Student: How does a binder grip a surface where greasy side chains lie among charged and polar ones? The target is the addiction module toxin RelE from Lysinibacillus, and the binder is a nanobody.

Target sequence: MYNETYKSKIFIQTELFQSQWEKLLLSDQDLRELEFEIGNNSENHNIVEGTGGIKKFRFSPSSLKRSKSDAYRIYYLPAGKSDSQYIFLMTVYDKKEIDNLTKSQRNKLKKVVEILKESLKKK

Starting nanobody: QVQLQESGGGLVQAGGSLRLSCAASGSTVSINRMGWYRQAPGKEREQVAGINLLGGTDYADSVKGRFTISRDNDTVYLQMNSLKPEDTAVYYCAASNLLLVGSSGNFAYWGQGTQVTVSS

Predicted starting complex, target first:
């Protein structure tokens, strides 16, 4: 039998992500859907310039009752060894609240990315 | 270590305004969240307003529309308009450098507090 071993990913929330997730009234089930999407489609998500590797995508959880338009923008950092073992969930916005991150916001997130990457070297 | 210094409290007539300031010093490592809490005599401390690293804000329902939190680097401000006697309390600045969920922590640093008294 031929077996292909897929790397399991470890999802870790920043405090910023958790607080925004709760503010948006998103559930644990919505989070499982988010993790599934990232785990299967991360190569299709766009990199945010000036952040040191944060990716973004539009997320519409199945619980959403709004019209068909995408409702949320997710920002996350794949990190770790060459297989991107870790996924840091960085922040989330309702698209109506924020269209795009400003350069200043991207610079602040880049510093967080540097801290997170440095912490992984200690492991 | 982060140390927080509040200023701007005082006595004011109902309907008036005050602006509180809080400067963080000591550590320059990322302060991810700053905020204001208040405690009136005989009551538990409650959150008034918070602001995150990226500028997102939140407010207690009792102050929404009257108070505005803002942040310039590691200094946080609270503009308090249309003050009411019920806003009388000691106001505390708080800050957190907690980055990841699952680490121990909440707001890790607190100021000494500044008294706000609103007379009718």
């Amino acid at each position: 039998m031929y077996n292909e071993t897929y790397k399991s990913k470890i999802f870790i929330q920043t405090e910023l992500f958790q607080s925004q997730w709760e503010k948006l009234l998103l559930s644990d089930q919505d989070l499982r859907e988010l993790e599934f999407e990232i785990g299967n489609n991360s190569e299709n998500h766009n990199i945010v310039e000036g952040t040191g590797g944060i990716k973004k995508f539009r997320f519409s959880p199945s619980s959403l009752k709004r019209s068909k338009s995408d409702a949320y923008r997710i920002y996350y950092l794949p990190a770790g060894k060459s297989d991107s073992q870790y996924i840091f969930l960085m922040t989330v916005y309702d698209k109506k609240e924020i269209d795009n991150l400003t350069k200043s916001q991207r610079n602040k997130l880049k510093k967080v990315v540097e801290i997170l990457k440095e912490s992984l070297k200690k492991k | 270590q982060v140390q927080l210094q509040e200023s701007g409290g005082g006595l004011v007539q109902a309907g008036g305004s005050l602006r509180l300031s809080c400067a963080a010093s000591g550590s320059t490592v990322s302060i991810n969240r700053m905020g204001w809490y208040r405690q009136a005599p005989g009551k538990e401390r409650e959150q008034v307003a918070g602001i995150n690293l990226l500028g997102g804000t939140d407010y207690a329902d009792s102050v929404k529309g009257r108070f505005t939190i803002s942040r310039d680097n590691d200094t946080v401000y609270l503009q308090m308009n249309s003050l009411k006697p019920e806003d009388t309390a000691v106001y505390y600045c708080a800050a957190s450098n907690l980055l990841l969920v699952g680490s121990s922590g909440n707001f890790a640093y607190w100021g000494q507090g500044t008294q706000v008294t609103v007379s009718s």

Tutor: It has to cover the hydrophobic residues without stranding their polar neighbors. Here the target's Leu16, Leu109, Val112, Ile115 and Leu116 share the site with Glu15, Gln105 and Lys108. Every structure and binding effect we discuss is computed, not measured. Numbering is sequential along each chain, with no antibody scheme.

Student: Is weaker binding predicted with leucine 54 to glutamine and leucine 100 to phenylalanine in the nanobody?

Tutor: Yes, far weaker binding is predicted. In CDR2, Leu54 rests against the target's Leu16, Gln105 and Leu109, while Leu100 in CDR3 meets its Ile12, Thr14, Phe88 and Leu116. Added polarity at one spot or bulk at the other could be responsible, but the variant has no reliable placement to inspect. The starting sequence remains the working design.

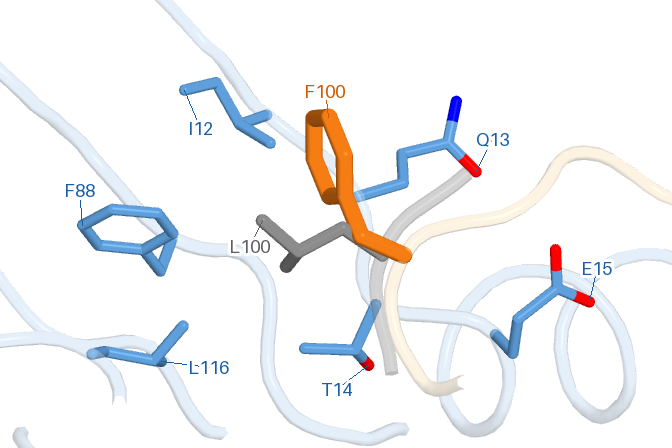
Leucine 100 to phenylalanine, overlaid on the earlier pose near target Ile12, Thr14, Phe88 and Leu116, with old side chains gray, new ones orange and target residues blue throughout. The close-ups each come from a single predicted structure, whose polar contacts are dashed; the text goes by what most predictions agree on, which may be fewer bonds.

Student: How does serine 30 to leucine with serine 104 to alanine compare in predicted affinity?

Tutor: It is predicted to outperform the working design, and replaces it. Ser30 in CDR1 only grazes the target's Ile115, whereas leucine settles against it, a plausible hydrophobic gain. Ala104 in CDR3 newly brushes target Glu22, and the binder's Gly102 gains a backbone hydrogen bond to Gln18 as its Val101 loses contact there. The credit can't be divided.

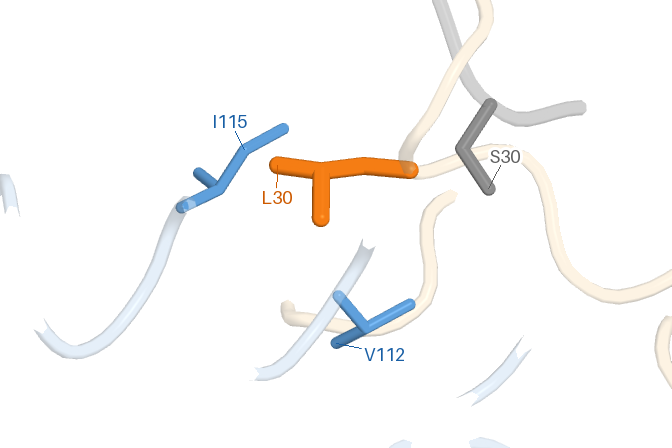
Serine 30 to leucine, with target Val112 and Ile115.

Student: With serine 96 to threonine and serine 103 to arginine, would you call the modelled result stronger or weaker?

Tutor: Neither; predicted binding is comparable, so the working design stands. Both substitutions are in CDR3. Threonine preserves serine's hydrogen bond to the target's Glu15 and adds some packing against it. Arg103 only skims target Gln18, where serine has no lasting contact.

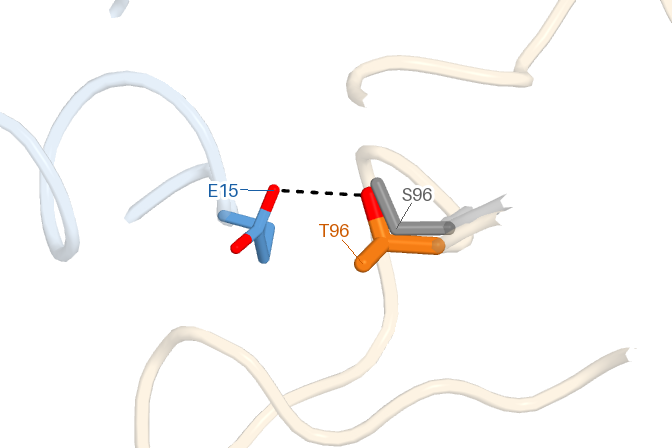
Serine 96 to threonine, with target Glu15.

Student: Should one expect valine 29 to alanine with phenylalanine 107 to proline to bind less well?

Tutor: No, better binding is expected, and both are carried forward. The contacts don't explain it. Alanine in CDR1 gives up most of valine's contact with the target's Ile115, and neither residue at the binder's position 107 steadily touches the target. Proline might restrain CDR3, but that is conjecture.

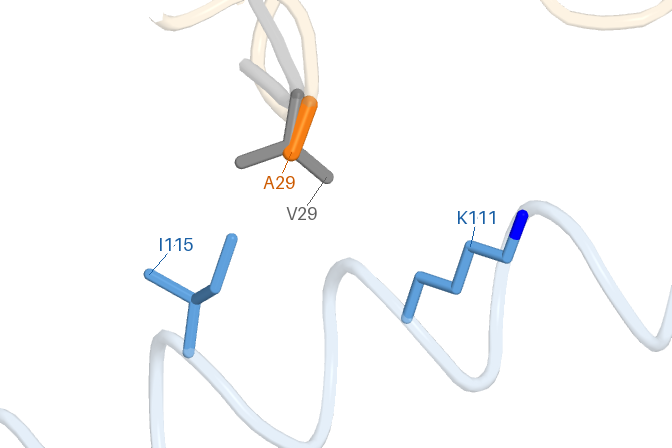
Valine 29 to alanine, with target Lys111 and Ile115.

Student: Where does leucine 54 to lysine with leucine 98 to alanine stand against the working design?

Tutor: It falls far short in predicted affinity and is set aside. In the working design, CDR3's Leu98 lies against the target's Thr14, Leu16 and Val112 and makes the backbone hydrogen bond to Glu15 that Leu99 makes in the starting model. Alanine would remove most of that side chain, while Lys54 would bring charge to a hydrophobic patch. These are inferences, since no dependable complex emerges.

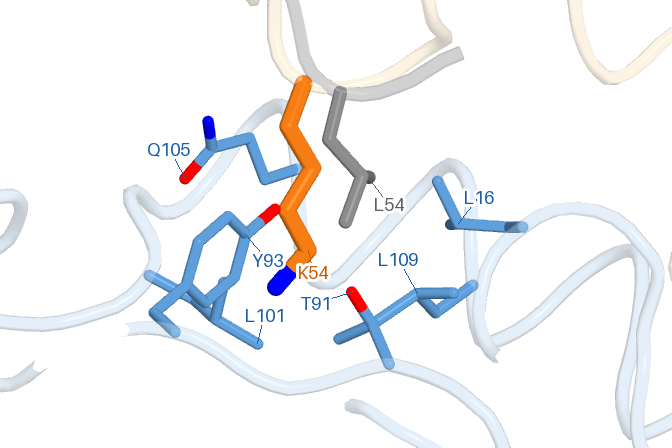
Leucine 54 to lysine, overlaid on the earlier pose near target Leu16, Tyr93, Gln105 and Leu109.

Student: Is asparagine 52 to glycine with asparagine 97 to arginine predicted to make a stronger or weaker binder?

Tutor: Much weaker, by prediction, so neither is kept. Asn52 in CDR2 leans on the target's Leu16, and Asn97 in CDR3 lightly touches its Glu15. Glycine may loosen the loop, or arginine may be too bulky despite its complementary charge. The variant's position is too uncertain to tell.

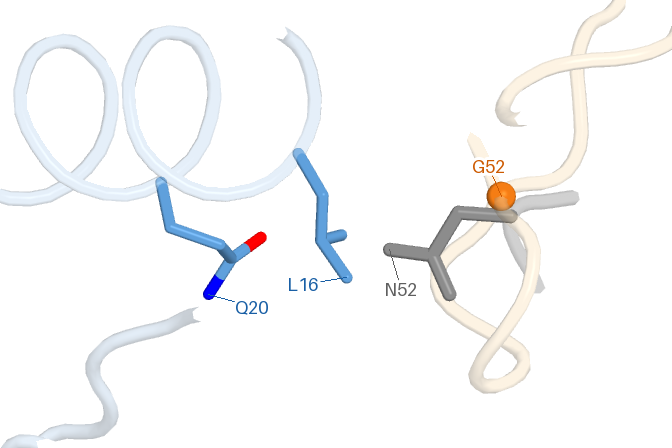
Asparagine 52 to glycine, with target Leu16 and Gln20.

Student: Would one anticipate a loss from leucine 54 to valine with leucine 98 to tyrosine?

Tutor: Yes, weaker binding is predicted, and the working design stays. Val54 keeps the target's Leu16 but trades Gln105 and Leu109 for its Thr91, Ile98 and Leu101, losing the backbone hydrogen bond to Gln105. Tyr98 retains leucine's contacts, reaches target Leu109 and hydrogen-bonds to the backbone of target Met90. New contacts evidently needn't mean a better fit.

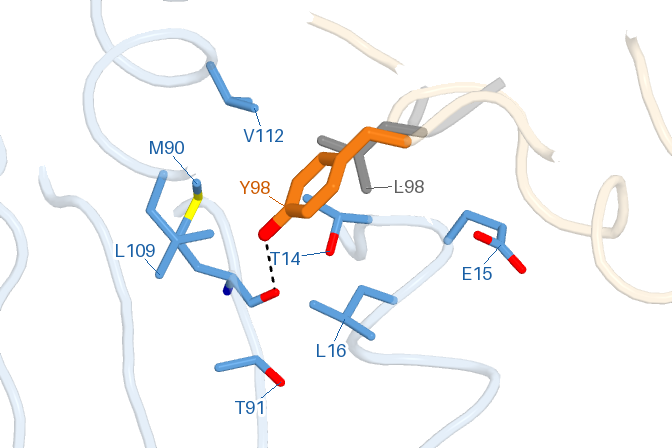
Leucine 98 to tyrosine, with target Thr14, Glu15, Leu16, Met90, Leu109 and Val112.

Student: How does asparagine 32 to arginine with glycine 102 to valine compare?

Tutor: Its predicted affinity is far below the working design's, so it is dropped. Asn32 in CDR1 hydrogen-bonds to the target's Glu15 and rests on its Leu16, a spot that may be too tight for arginine. Gly102 hardly meets target Gln18, but might permit a CDR3 bend that valine resists. No trustworthy arrangement is available to check either idea.

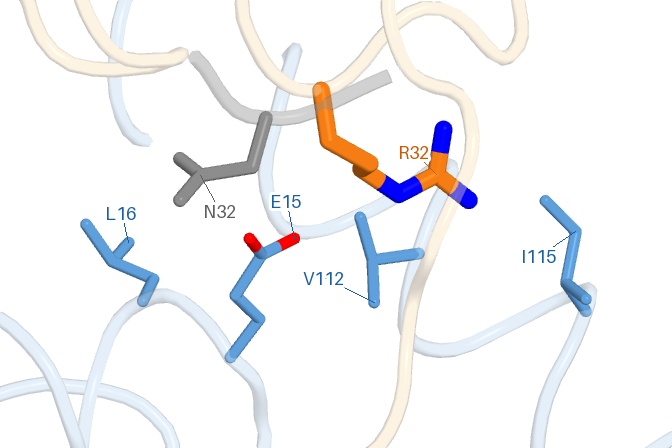
Asparagine 32 to arginine, with target Glu15, Leu16, Val112 and Ile115.

Student: Is serine 96 to valine with leucine 98 to glycine expected to be stronger or weaker?

Tutor: Far weaker in the model, and it isn't adopted. Valine has no hydroxyl for the target's Glu15, and glycine gives up the packing on its Thr14, Leu16 and Val112. The binder's Leu99 takes over the backbone bond to Glu15, while its Asn32 loses both Glu15 and Leu16. The loop appears to slip by a residue.

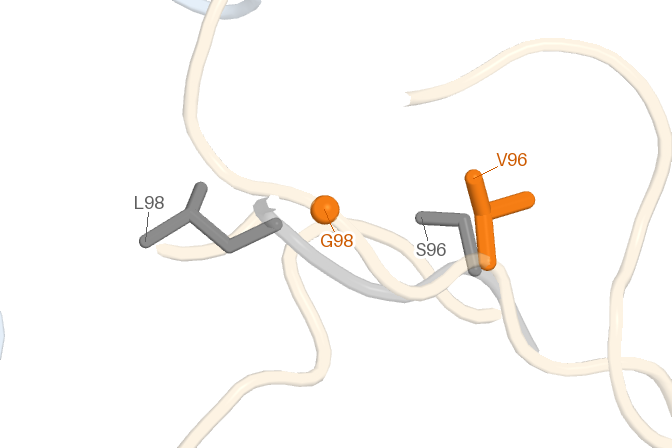
Leucine 98 to glycine and serine 96 to valine, with the old binder overlaid on the new pose and no target residue near enough to draw.

Student: Would you expect asparagine 52 to methionine with leucine 53 to tyrosine to bind less well?

Tutor: Yes, much weaker binding is predicted, leaving the working design unchanged. Asn52 contacts the target's Leu16, and Leu53 lies along its Lys108, whose hydrocarbon stem can suit a leucine. Enlarging both neighbors may crowd CDR2, though the model offers no convincing docking to show it.

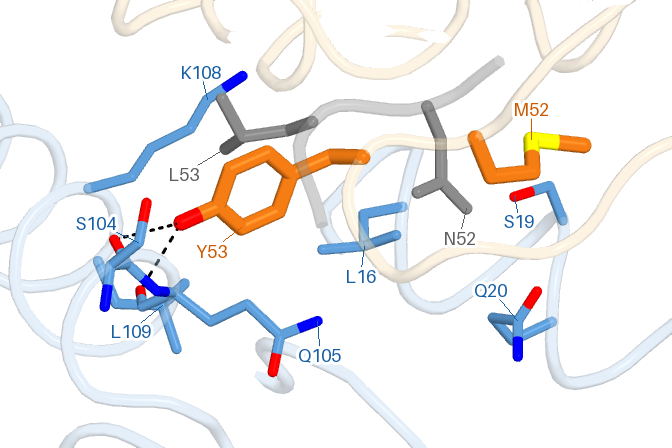
Leucine 53 to tyrosine and asparagine 52 to methionine, with target Leu16, Gln20, Gln105 and Lys108.

Student: How does leucine 53 to isoleucine with threonine 57 to leucine measure up?

Tutor: It closely matches the working design in predicted affinity and doesn't displace it. Isoleucine still lies against the target's Lys108, suggesting that a similar aliphatic side chain serves there. Leu57 in CDR2 loses threonine's faint contact with target Lys23, and the binder's Asn52 comes off Leu16, with little net effect.

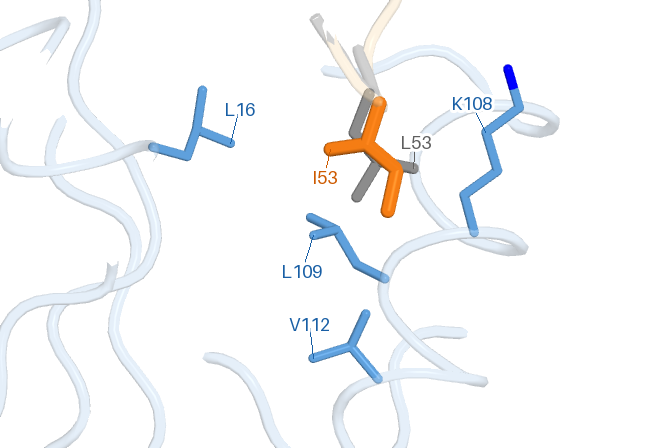
Leucine 53 to isoleucine, with target Leu16, Lys108, Leu109 and Val112.

Student: If asparagine 52 to tyrosine and leucine 54 to isoleucine were made, would predicted binding be stronger or weaker?

Tutor: Far weaker, as computed, so both are discarded. The binder shifts, and Tyr52 meets the target's Lys23 instead of Leu16. Ile54 keeps Leu16 and Gln105 and reaches target Thr91, Tyr93 and Leu101, but loses Leu109 and its backbone hydrogen bond. The ring's bulk or isoleucine's branching could be displacing CDR2.

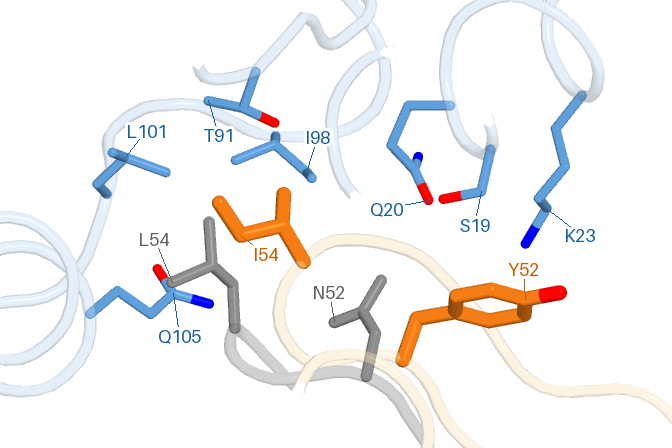
Leucine 54 to isoleucine and asparagine 52 to tyrosine, with target Lys23, Thr91, Leu101 and Gln105.

Student: Is weaker binding predicted for arginine 33 to glutamate with serine 96 to glutamine?

Tutor: Yes, a decline is expected, and neither is kept. Arg33 in CDR1 just reaches the target's Glu15, so glutamate puts like charges close together. Gln96 touches Glu15 without serine's hydrogen bond. A new salt bridge from the binder's Asp58 to target Lys23 apparently fails to compensate.

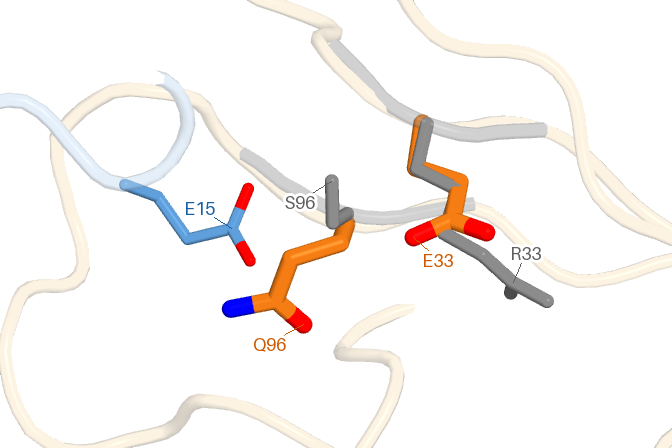
Serine 96 to glutamine and arginine 33 to glutamate, with target Glu15.

Student: How does asparagine 52 to aspartate with serine 96 to threonine compare?

Tutor: It outperforms the working design in the prediction and takes its place. Aspartate, nearly asparagine's shape, stays against the target's Leu16. Threonine again keeps the Glu15 hydrogen bond and adds packing. Its earlier pairing with Arg103 makes no predicted difference, which hints at a role for Asp52, but neither substitution is isolated, and no new contact explains a benefit from the charge.

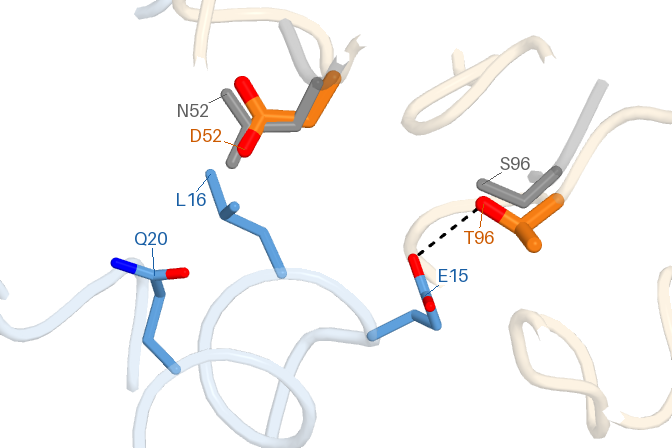
Asparagine 52 to aspartate and serine 96 to threonine, with target Glu15, Leu16 and Gln20.

Student: Would you expect threonine 96 to isoleucine with leucine 98 to glycine to be stronger or weaker?

Tutor: Much weaker by prediction, so the working design holds. Ile96 loses the target's Glu15, and Gly98 scarcely touches it. The binder moves, its Leu99 again takes the backbone bond, and its Asn32 loses Glu15 and Leu16. This echoes the other variant lacking both the hydroxyl and the leucine.

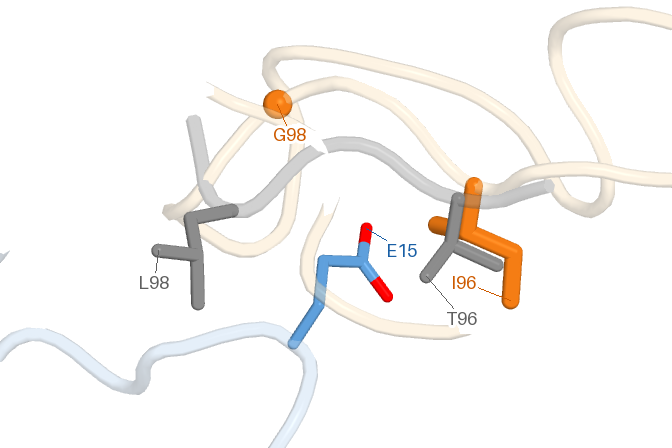
Leucine 98 to glycine and threonine 96 to isoleucine near target Glu15, with the old binder overlaid on the new pose.

Student: Should aspartate 52 to alanine with glycine 102 to glutamate be expected to bind less well?

Tutor: Yes, far weaker binding is predicted, and the pair is dropped. Alanine retains only slight contact with the target's Leu16, and the binder's Leu98 loses Leu16 too. Glu102 gives up glycine's light touch on target Glu15. Reduced cover of Leu16, charge repulsion or a stiffer loop could each contribute.

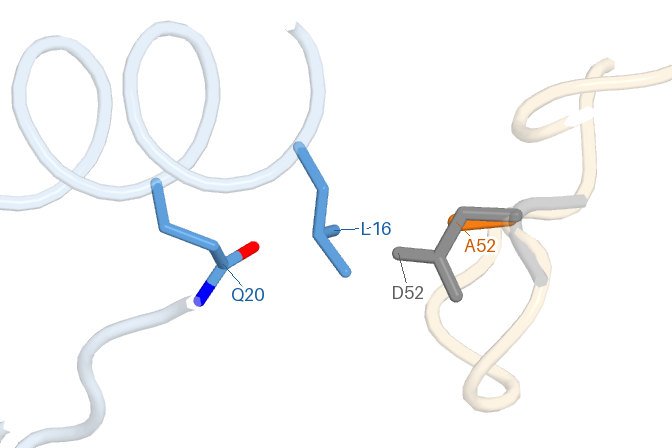
Aspartate 52 to alanine, with target Leu16 and Gln20.

Student: Where does leucine 30 to threonine with leucine 98 to glutamine stand in computed affinity?

Tutor: It is predicted to fall far short, and isn't carried forward. Thr30 only brushes the target's Ile115, and Gln98 abandons leucine's packing on Thr14, Leu16 and Val112. The binder repositions, its Leu99 pairs with Glu15, and both Asn32 and Thr96 lose their hydrogen bonds to that glutamate. Hydrophobic packing may be what holds those polar groups in place.

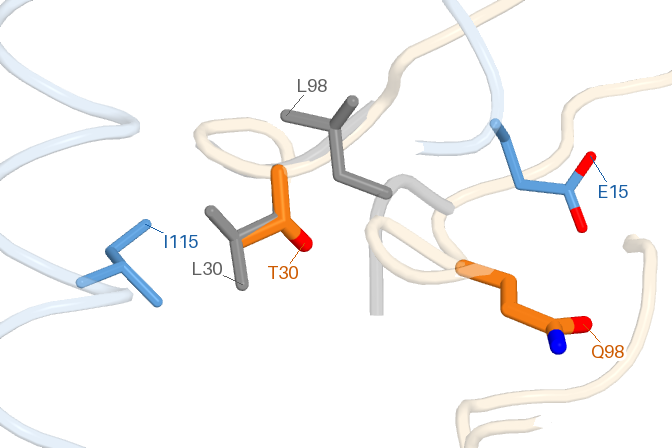
Leucine 98 to glutamine and leucine 30 to threonine near target Glu15 and Ile115, with the old binder overlaid on the new pose.

Student: Is threonine 96 to leucine with leucine 98 to phenylalanine expected to give a stronger or weaker binder?

Tutor: A far weaker one in the model, so the working design is retained. Leu96 loses the target's Glu15. Phe98 keeps Thr14 and Val112 and reaches Met90, but loses Leu16 and the backbone bond to Glu15 as the binder shifts. Tyrosine keeps both in the earlier variant, so ring size alone seems an insufficient explanation, and the missing hydroxyl at 96 may matter.

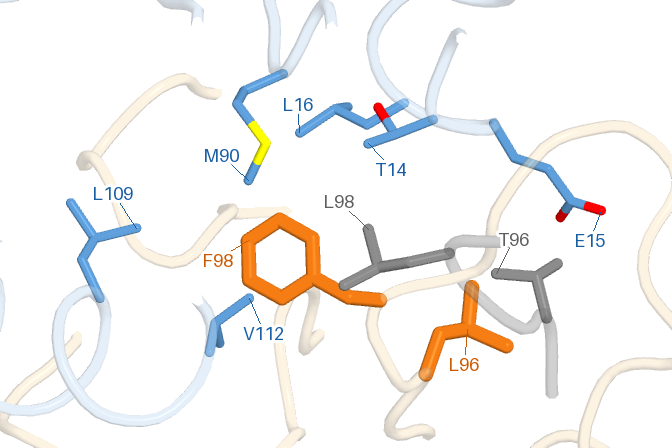
Leucine 98 to phenylalanine and threonine 96 to leucine, with target Thr14, Glu15, Leu16, Met90 and Val112.

Student: Which design is best overall?

Tutor: The working design, carrying Ala29, Leu30, Asp52, Thr96, Ala104 and Pro107. It is predicted to bind far better than the starting nanobody, and its interface is modelled with confidence.

Final nanobody: QVQLQESGGGLVQAGGSLRLSCAASGSTALINRMGWYRQAPGKEREQVAGIDLLGGTDYADSVKGRFTISRDNDTVYLQMNSLKPEDTAVYYCAATNLLLVGSAGNPAYWGQGTQVTVSS

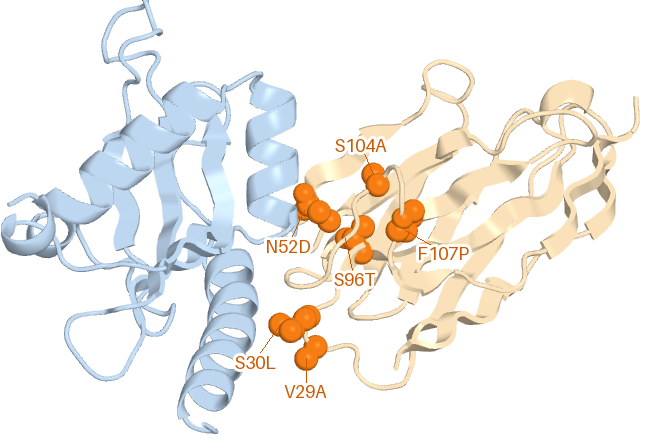
The whole final complex, with the target pale blue, the binder pale orange and side chains that differ from the start as orange spheres.

Student: What does this target want from a binder?

Tutor: The predictions favor aliphatic packing around a hydrogen-bonded Glu15. The binder's Leu98 covers the target's Thr14, Leu16 and Val112 while its backbone pairs with Glu15. Leu54 covers target Leu16, Tyr93 and Leu109 and bonds to Gln105 through its backbone. At the edges, Leu30 meets target Ile115, Leu99 meets Leu116, and leucine or isoleucine at 53 meets Lys108.

They also favor compact polar side chains in the binder: Asn32 and threonine or serine at 96 for the target's Glu15, and aspartate or asparagine at 52 beside its Leu16. Because the substitutions come in pairs, individual blame is uncertain, but the predictions argue against replacing Leu54, Leu98 or Gly102, markedly enlarging or shrinking residue 52, removing the hydroxyl at 96, or placing negative charge close to Glu15.